Side-chain changes in a minibinder against a Cryptococcus carboxymuconolactone decarboxylase-like protein

The starting design is a 76-residue minibinder that lays its N-terminal loop and first two helices against a mostly helical surface of the target, a carboxymuconolactone decarboxylase-like domain-containing protein from Cryptococcus. All structures and binding effects described here come from prediction, and none has been measured.

Target sequence: MSERCPPLAPSELTDAQRPLYDTLAHMAASFGDKFTHTLPNGALIGPFNPHLRTPEISTSFWQTALKVFGAPGLTPKMQEVIIMLIAAHLDCKYMLYCHSRLAKVAGFDKECRDALARGKAGSGETWDKESQVAFEVATALITEKGGLRKDIWDRGVETVGSKVLYSAIQLVGLYHHQAFVLNGFDIGYPEDEDLLV

Starting binder sequence: MLYFTKESLKELIKKFKEKIESGEMENWEDAEDYELALALIEYVMNNIDDEEIYEELSQLHEAVLEQYKKFLEKNS

In the binder's N-terminal loop, Tyr3 rests against target Phe31, Leu102 and Val105. Leu12, Lys15 and Phe16 of its first helix gather around target His26, and binder Lys19 forms a salt bridge with target Asp22. Along its second helix, Leu36, Leu40 and Tyr43 cover a largely nonpolar strip that includes target Trp62, Met27, Leu66 and Phe69.

The first round makes the binder substitutions F16L/L36Q, and the predicted effect is strongly negative. Phe16 had leaned on target His26, and Leu36 on target Thr23, Thr59, Trp62 and Gln63, but the variant cannot be placed on the target with confidence. Burying a polar amide in place of leucine may be costly, though the lost aromatic ring could also contribute.

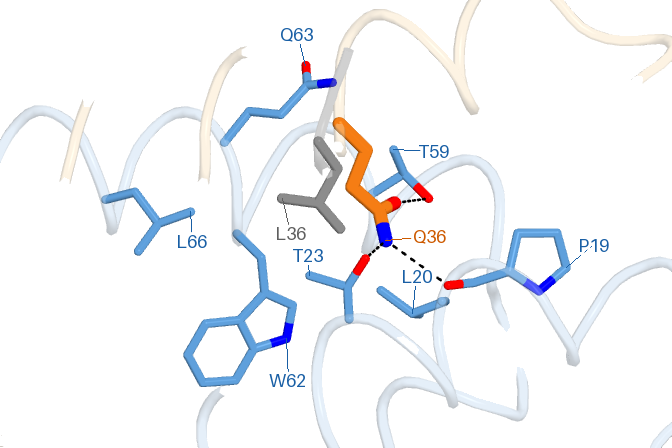
L36Q near target Thr23, Thr59, Trp62 and Gln63, with the old side chain gray, the new one orange and the target's residues blue. Dashes in these pictures mark polar contacts in a single prediction; the text follows the consensus of the predictions, so the two can differ.

The second round tries L2K, with essentially no predicted effect. Leu2, in the N-terminal loop, lay against target Pro76, Val105 and Ala106, whereas lysine only grazes target Lys34 and Val105. Those nonpolar contacts appear dispensable, so the starting design is kept.

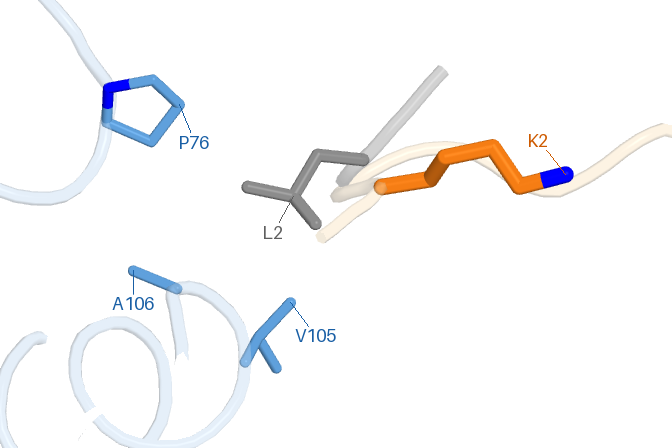
L2K with target Pro76, Val105 and Ala106.

For K19I/A39V, in the third round, the predicted effect is positive. Ile19 gives up the salt bridge but still lies against target Asp22. In the second helix, Ala39 hardly reached target Leu66, while the larger valine meets target Gln63, Leu66 and Lys67. The binder's N-terminal loop also shifts, bringing Met1 to target Pro76 and Gln79, and Leu2 to target Met27. Added nonpolar contact may help, but neither substitution can be credited alone. The pair is carried forward in the best design so far.

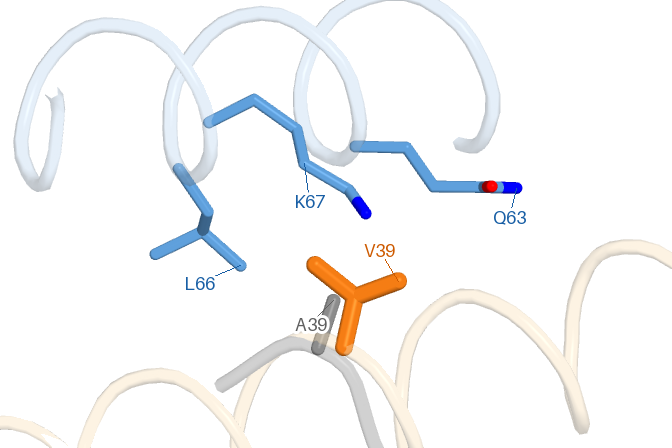
A39V beside target Gln63, Leu66 and Lys67.

The fourth round introduces M1Q/Y3E, and the predicted effect is strongly negative. Gln1 keeps methionine's contact with target Pro76 and the backbone hydrogen bond to target Gln79. Glu3 retains only target Val105, losing tyrosine's contacts with target Phe31 and Leu102 and a backbone hydrogen bond to target Ser30. Position 3 is thus the likelier cause, since a carboxylate is a poor replacement for a ring on a hydrophobic patch.

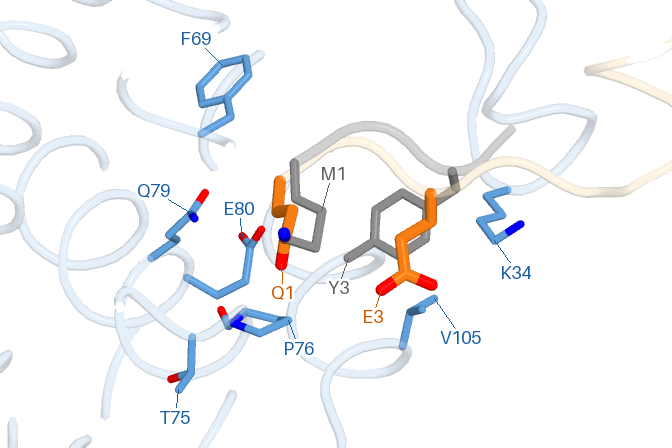
M1Q/Y3E among target Pro76, Gln79, Glu80 and Val105.

A large negative effect is predicted for L2I/L36E in the fifth round. Leu2 had been touching target Met27, Phe31 and Phe69, and Leu36 the site around target Trp62, but no reliable bound arrangement emerges for the variant. Isoleucine is a conservative change, so suspicion falls mainly on the charge placed in leucine's snug site.

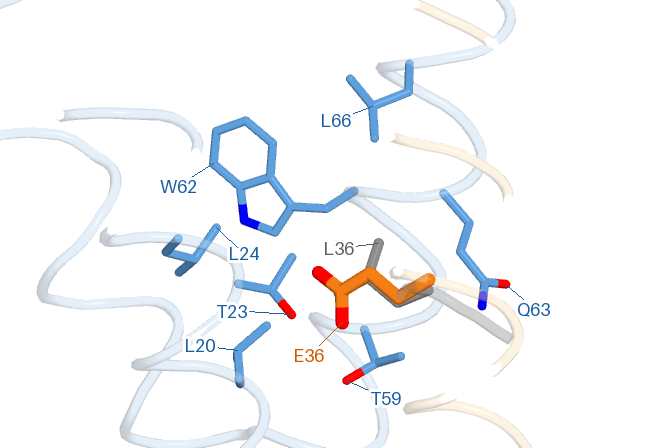
L36E with target Thr23, Thr59, Trp62 and Gln63.

The sixth round tests L12Y/L36Y, whose predicted effect is strongly negative. The leucines had contacted target His26 and the Trp62 site, respectively, and with tyrosines the binding mode becomes uncertain. Glutamine, glutamate and tyrosine at position 36 all accompany this result, suggesting a need for a nonpolar side chain of moderate size, although each came with a second substitution.

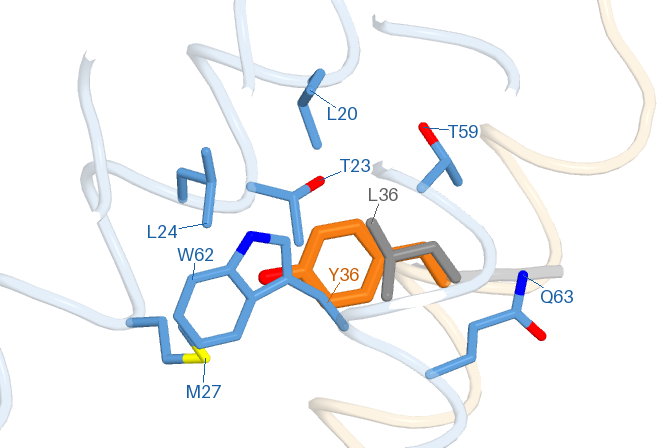
L36Y near target Thr23, Met27, Thr59 and Trp62.

In the seventh round, Y3K/L9K has a large negative predicted effect. Position 9, in the first helix, makes no lasting target contact as either residue. Lys3 merely brushes target Ser30, leaving the patch that tyrosine covered, and neighbouring binder Phe4 loses target His26. The missing ring is the more evident explanation, though Lys9 might disturb the binder's own fold.

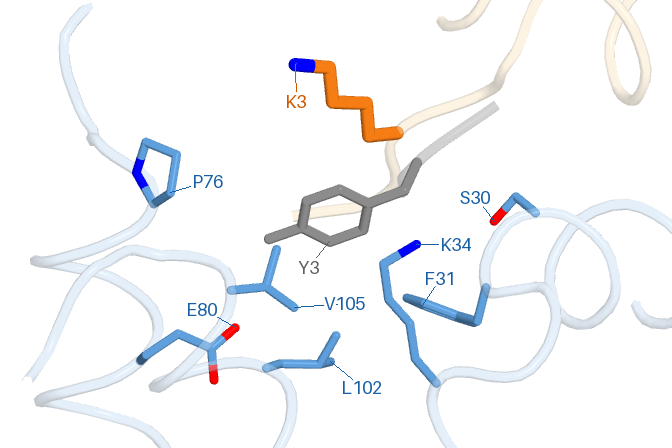
Y3K with target Ser30, Phe31, Leu102 and Val105.

The eighth round combines Y3K/V39A, and the predicted effect is again strongly negative. Lys3 scarcely reaches target Ser30 and Phe31, while Ala39 reduces valine's packing to a light touch on target Leu66. With lysine and glutamate both faring poorly in different combinations, position 3 appears to need hydrophobic surface that neither charged residue supplies.

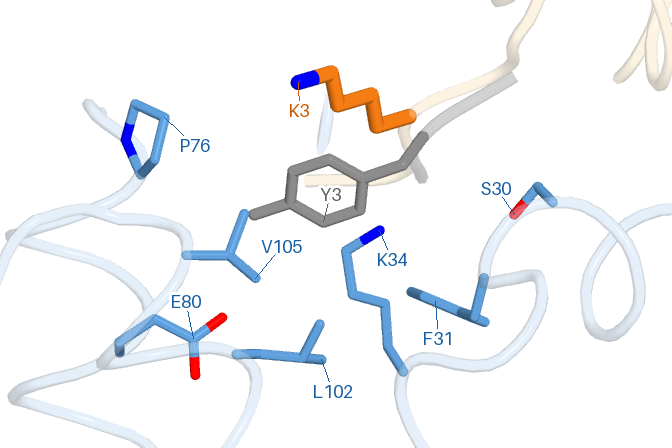
Y3K facing target Phe31, Lys34, Leu102 and Val105.

W28Q, made alone in the ninth round, has a negative predicted effect. Trp28 sits in the loop between the first two helices and rests on target Pro19. Glutamine keeps that contact, but probably offers proline a poorer surface than the broad indole ring does. Binder Ile19 also loses target Asp22, so the loop and its surroundings may shift.

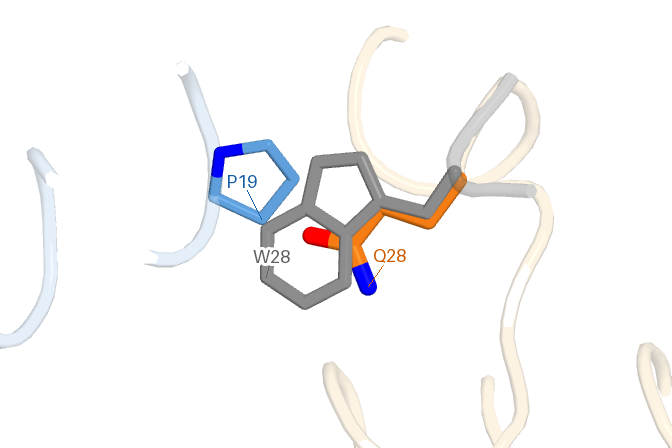
W28Q against target Pro19.

The tenth round makes E35D, and the predicted effect is negative. Both acids only skim target Gln63 from the second helix. Binder Val39 loses its contact with that glutamine while binder Glu32 gains one, so the contacts offer no clear explanation. Aspartate's lower helix propensity is one possibility.

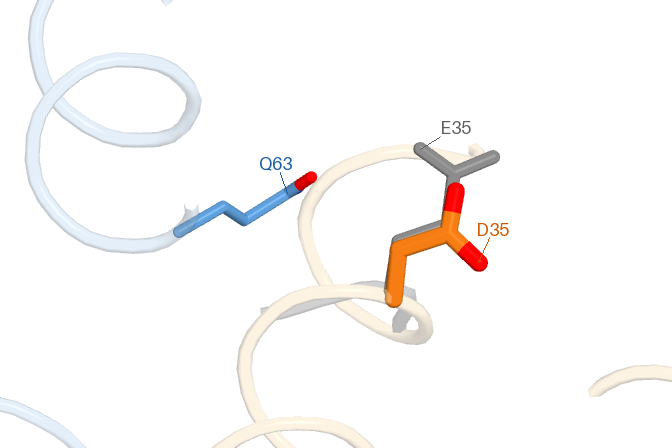
E35D beside target Gln63.

With V39K in the eleventh round, the predicted effect is strongly negative. Lysine still reaches target Gln63 and Lys67, but it loses valine's contact with target Leu66 and brings its positive charge close to that of Lys67. Repulsion and lost nonpolar contact plausibly act together.

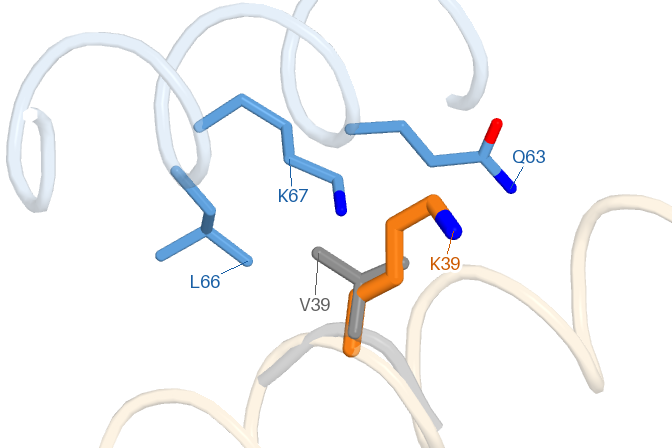
V39K with target Gln63, Leu66 and Lys67.

The twelfth round pairs F4Y/L40V, for a large negative predicted effect. Phe4 lay against target His26 and Ser30, whereas tyrosine makes only glancing contact with Ser30. The shorter Val40 keeps target Met27 and Leu66 but no longer reaches target Thr23. Both positions lose packing, and their shares of the result cannot be separated.

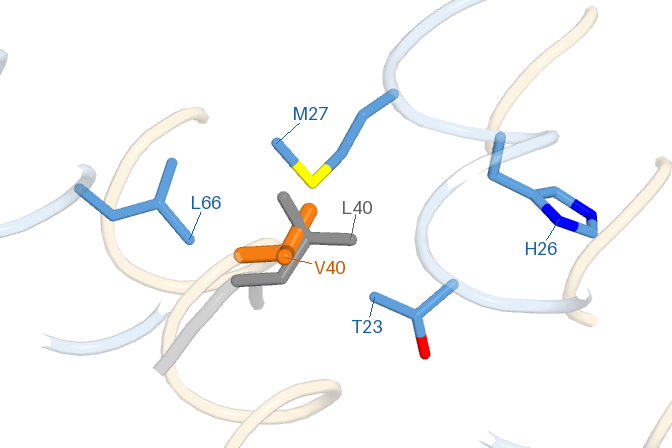
L40V among target Thr23, His26, Met27 and Leu66.

In the thirteenth round, F16Y/V39A has a positive predicted effect. Tyr16 preserves the ring contact with target His26 and adds a hydrogen bond to target Thr23, presumably through its hydroxyl. Ala39 gives up most of valine's contacts, just skirting target Gln63 and Leu66. The new bond is an attractive explanation, though it is not tested alone, and valine's extra packing is evidently not essential. This variant becomes the best design so far, keeping Ile19 and returning position 39 to alanine.

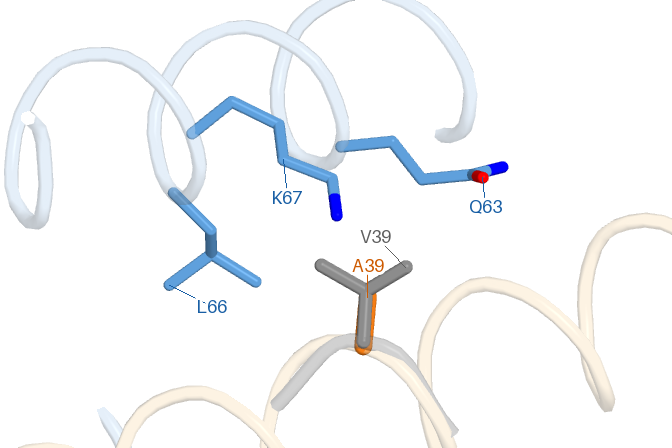
V39A next to target Gln63, Leu66 and Lys67.

The fourteenth round tries E35T, and the predicted effect is neutral. Threonine forms a hydrogen bond with target Gln63, which glutamate hardly touched. A bond at the edge of an interface may do little more than replace one to water, and the substitution is not retained.

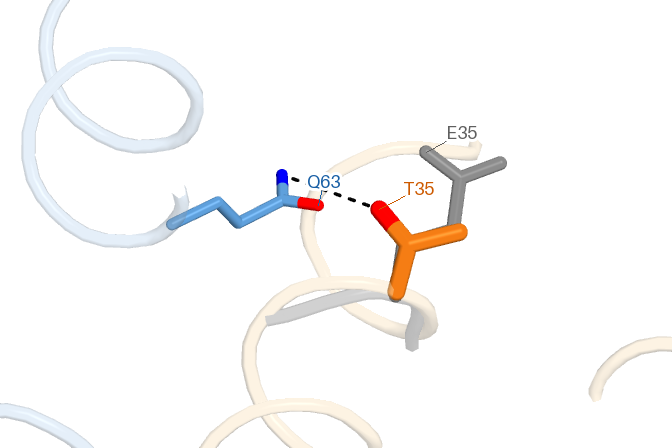
E35T with target Gln63.

A positive effect is predicted for E32G in the fifteenth round. Glu32, early in the second helix, pressed against target Thr59, while glycine only lightly touches target Thr59 and Gln63. No new interaction explains the gain. Removing a crowded acidic side chain or freeing the backbone may let the helix settle better. Gly32 joins the best design so far.

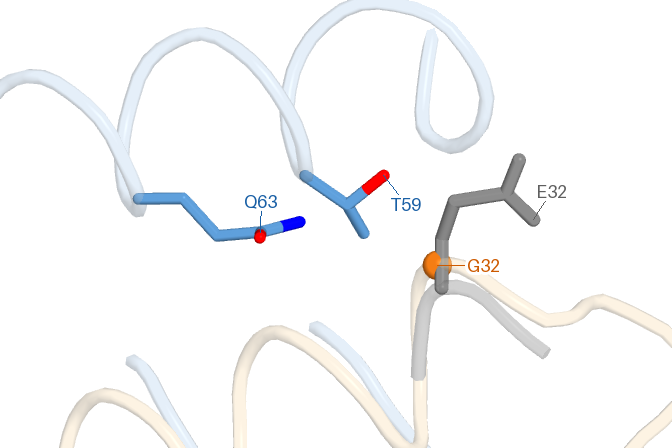
E32G near target Thr59 and Gln63.

The sixteenth round introduces E11D, with no appreciable predicted effect. Either acid makes only marginal contact with target His26 from the first helix, so side-chain length seems to matter little here. Glu11 stays.

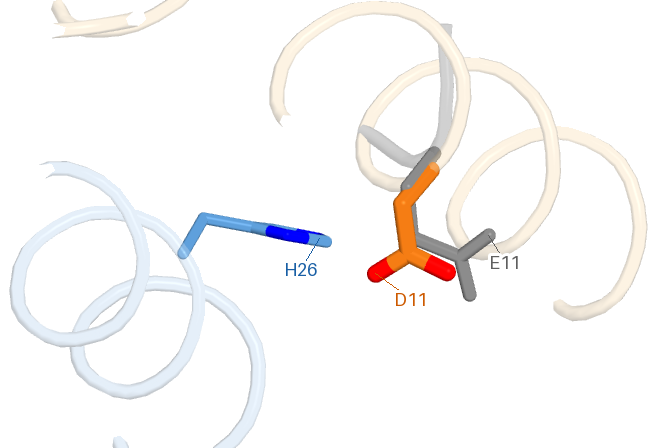
E11D beside target His26.

The best design overall is that of the fifteenth round, which differs from the start by F16Y/K19I/E32G. Together these have a large positive predicted effect, and the interface is modelled with confidence.

Final binder sequence: MLYFTKESLKELIKKYKEIIESGEMENWEDAGDYELALALIEYVMNNIDDEEIYEELSQLHEAVLEQYKKFLEKNS

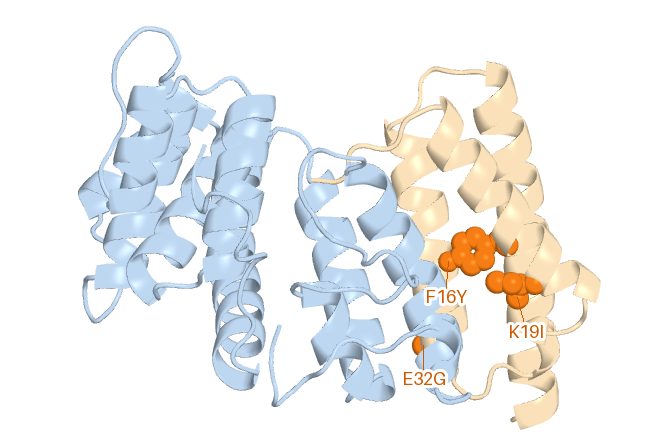
The whole final complex, with the target pale blue, the binder pale orange and the side chains that differ from the start as orange spheres.

Against this target, the predictions favor a binder anchored by nonpolar and aromatic side chains. The best-supported anchors are binder Tyr3, covering target Phe31, Leu102 and Val105, and binder Leu36, filling the site around target Trp62. Binder Trp28 suits target Pro19, and Phe4 and Leu40 are best kept, although they were changed only together. At binder position 16, the favored residue is a tyrosine that both lies on target His26 and hydrogen-bonds to target Thr23. The best design also has isoleucine at 19 in place of a salt bridge, glycine at 32, and a small nonpolar residue at 39.

The predictions disfavor charge at binder position 3, polar or bulky replacements at 36, aspartate at 35, and a positive charge at 39 beside target Lys67. Extra contacts are not enough in themselves: an added hydrogen bond to target Gln63 brings no predicted gain, whereas removing the side chain at binder position 32 does.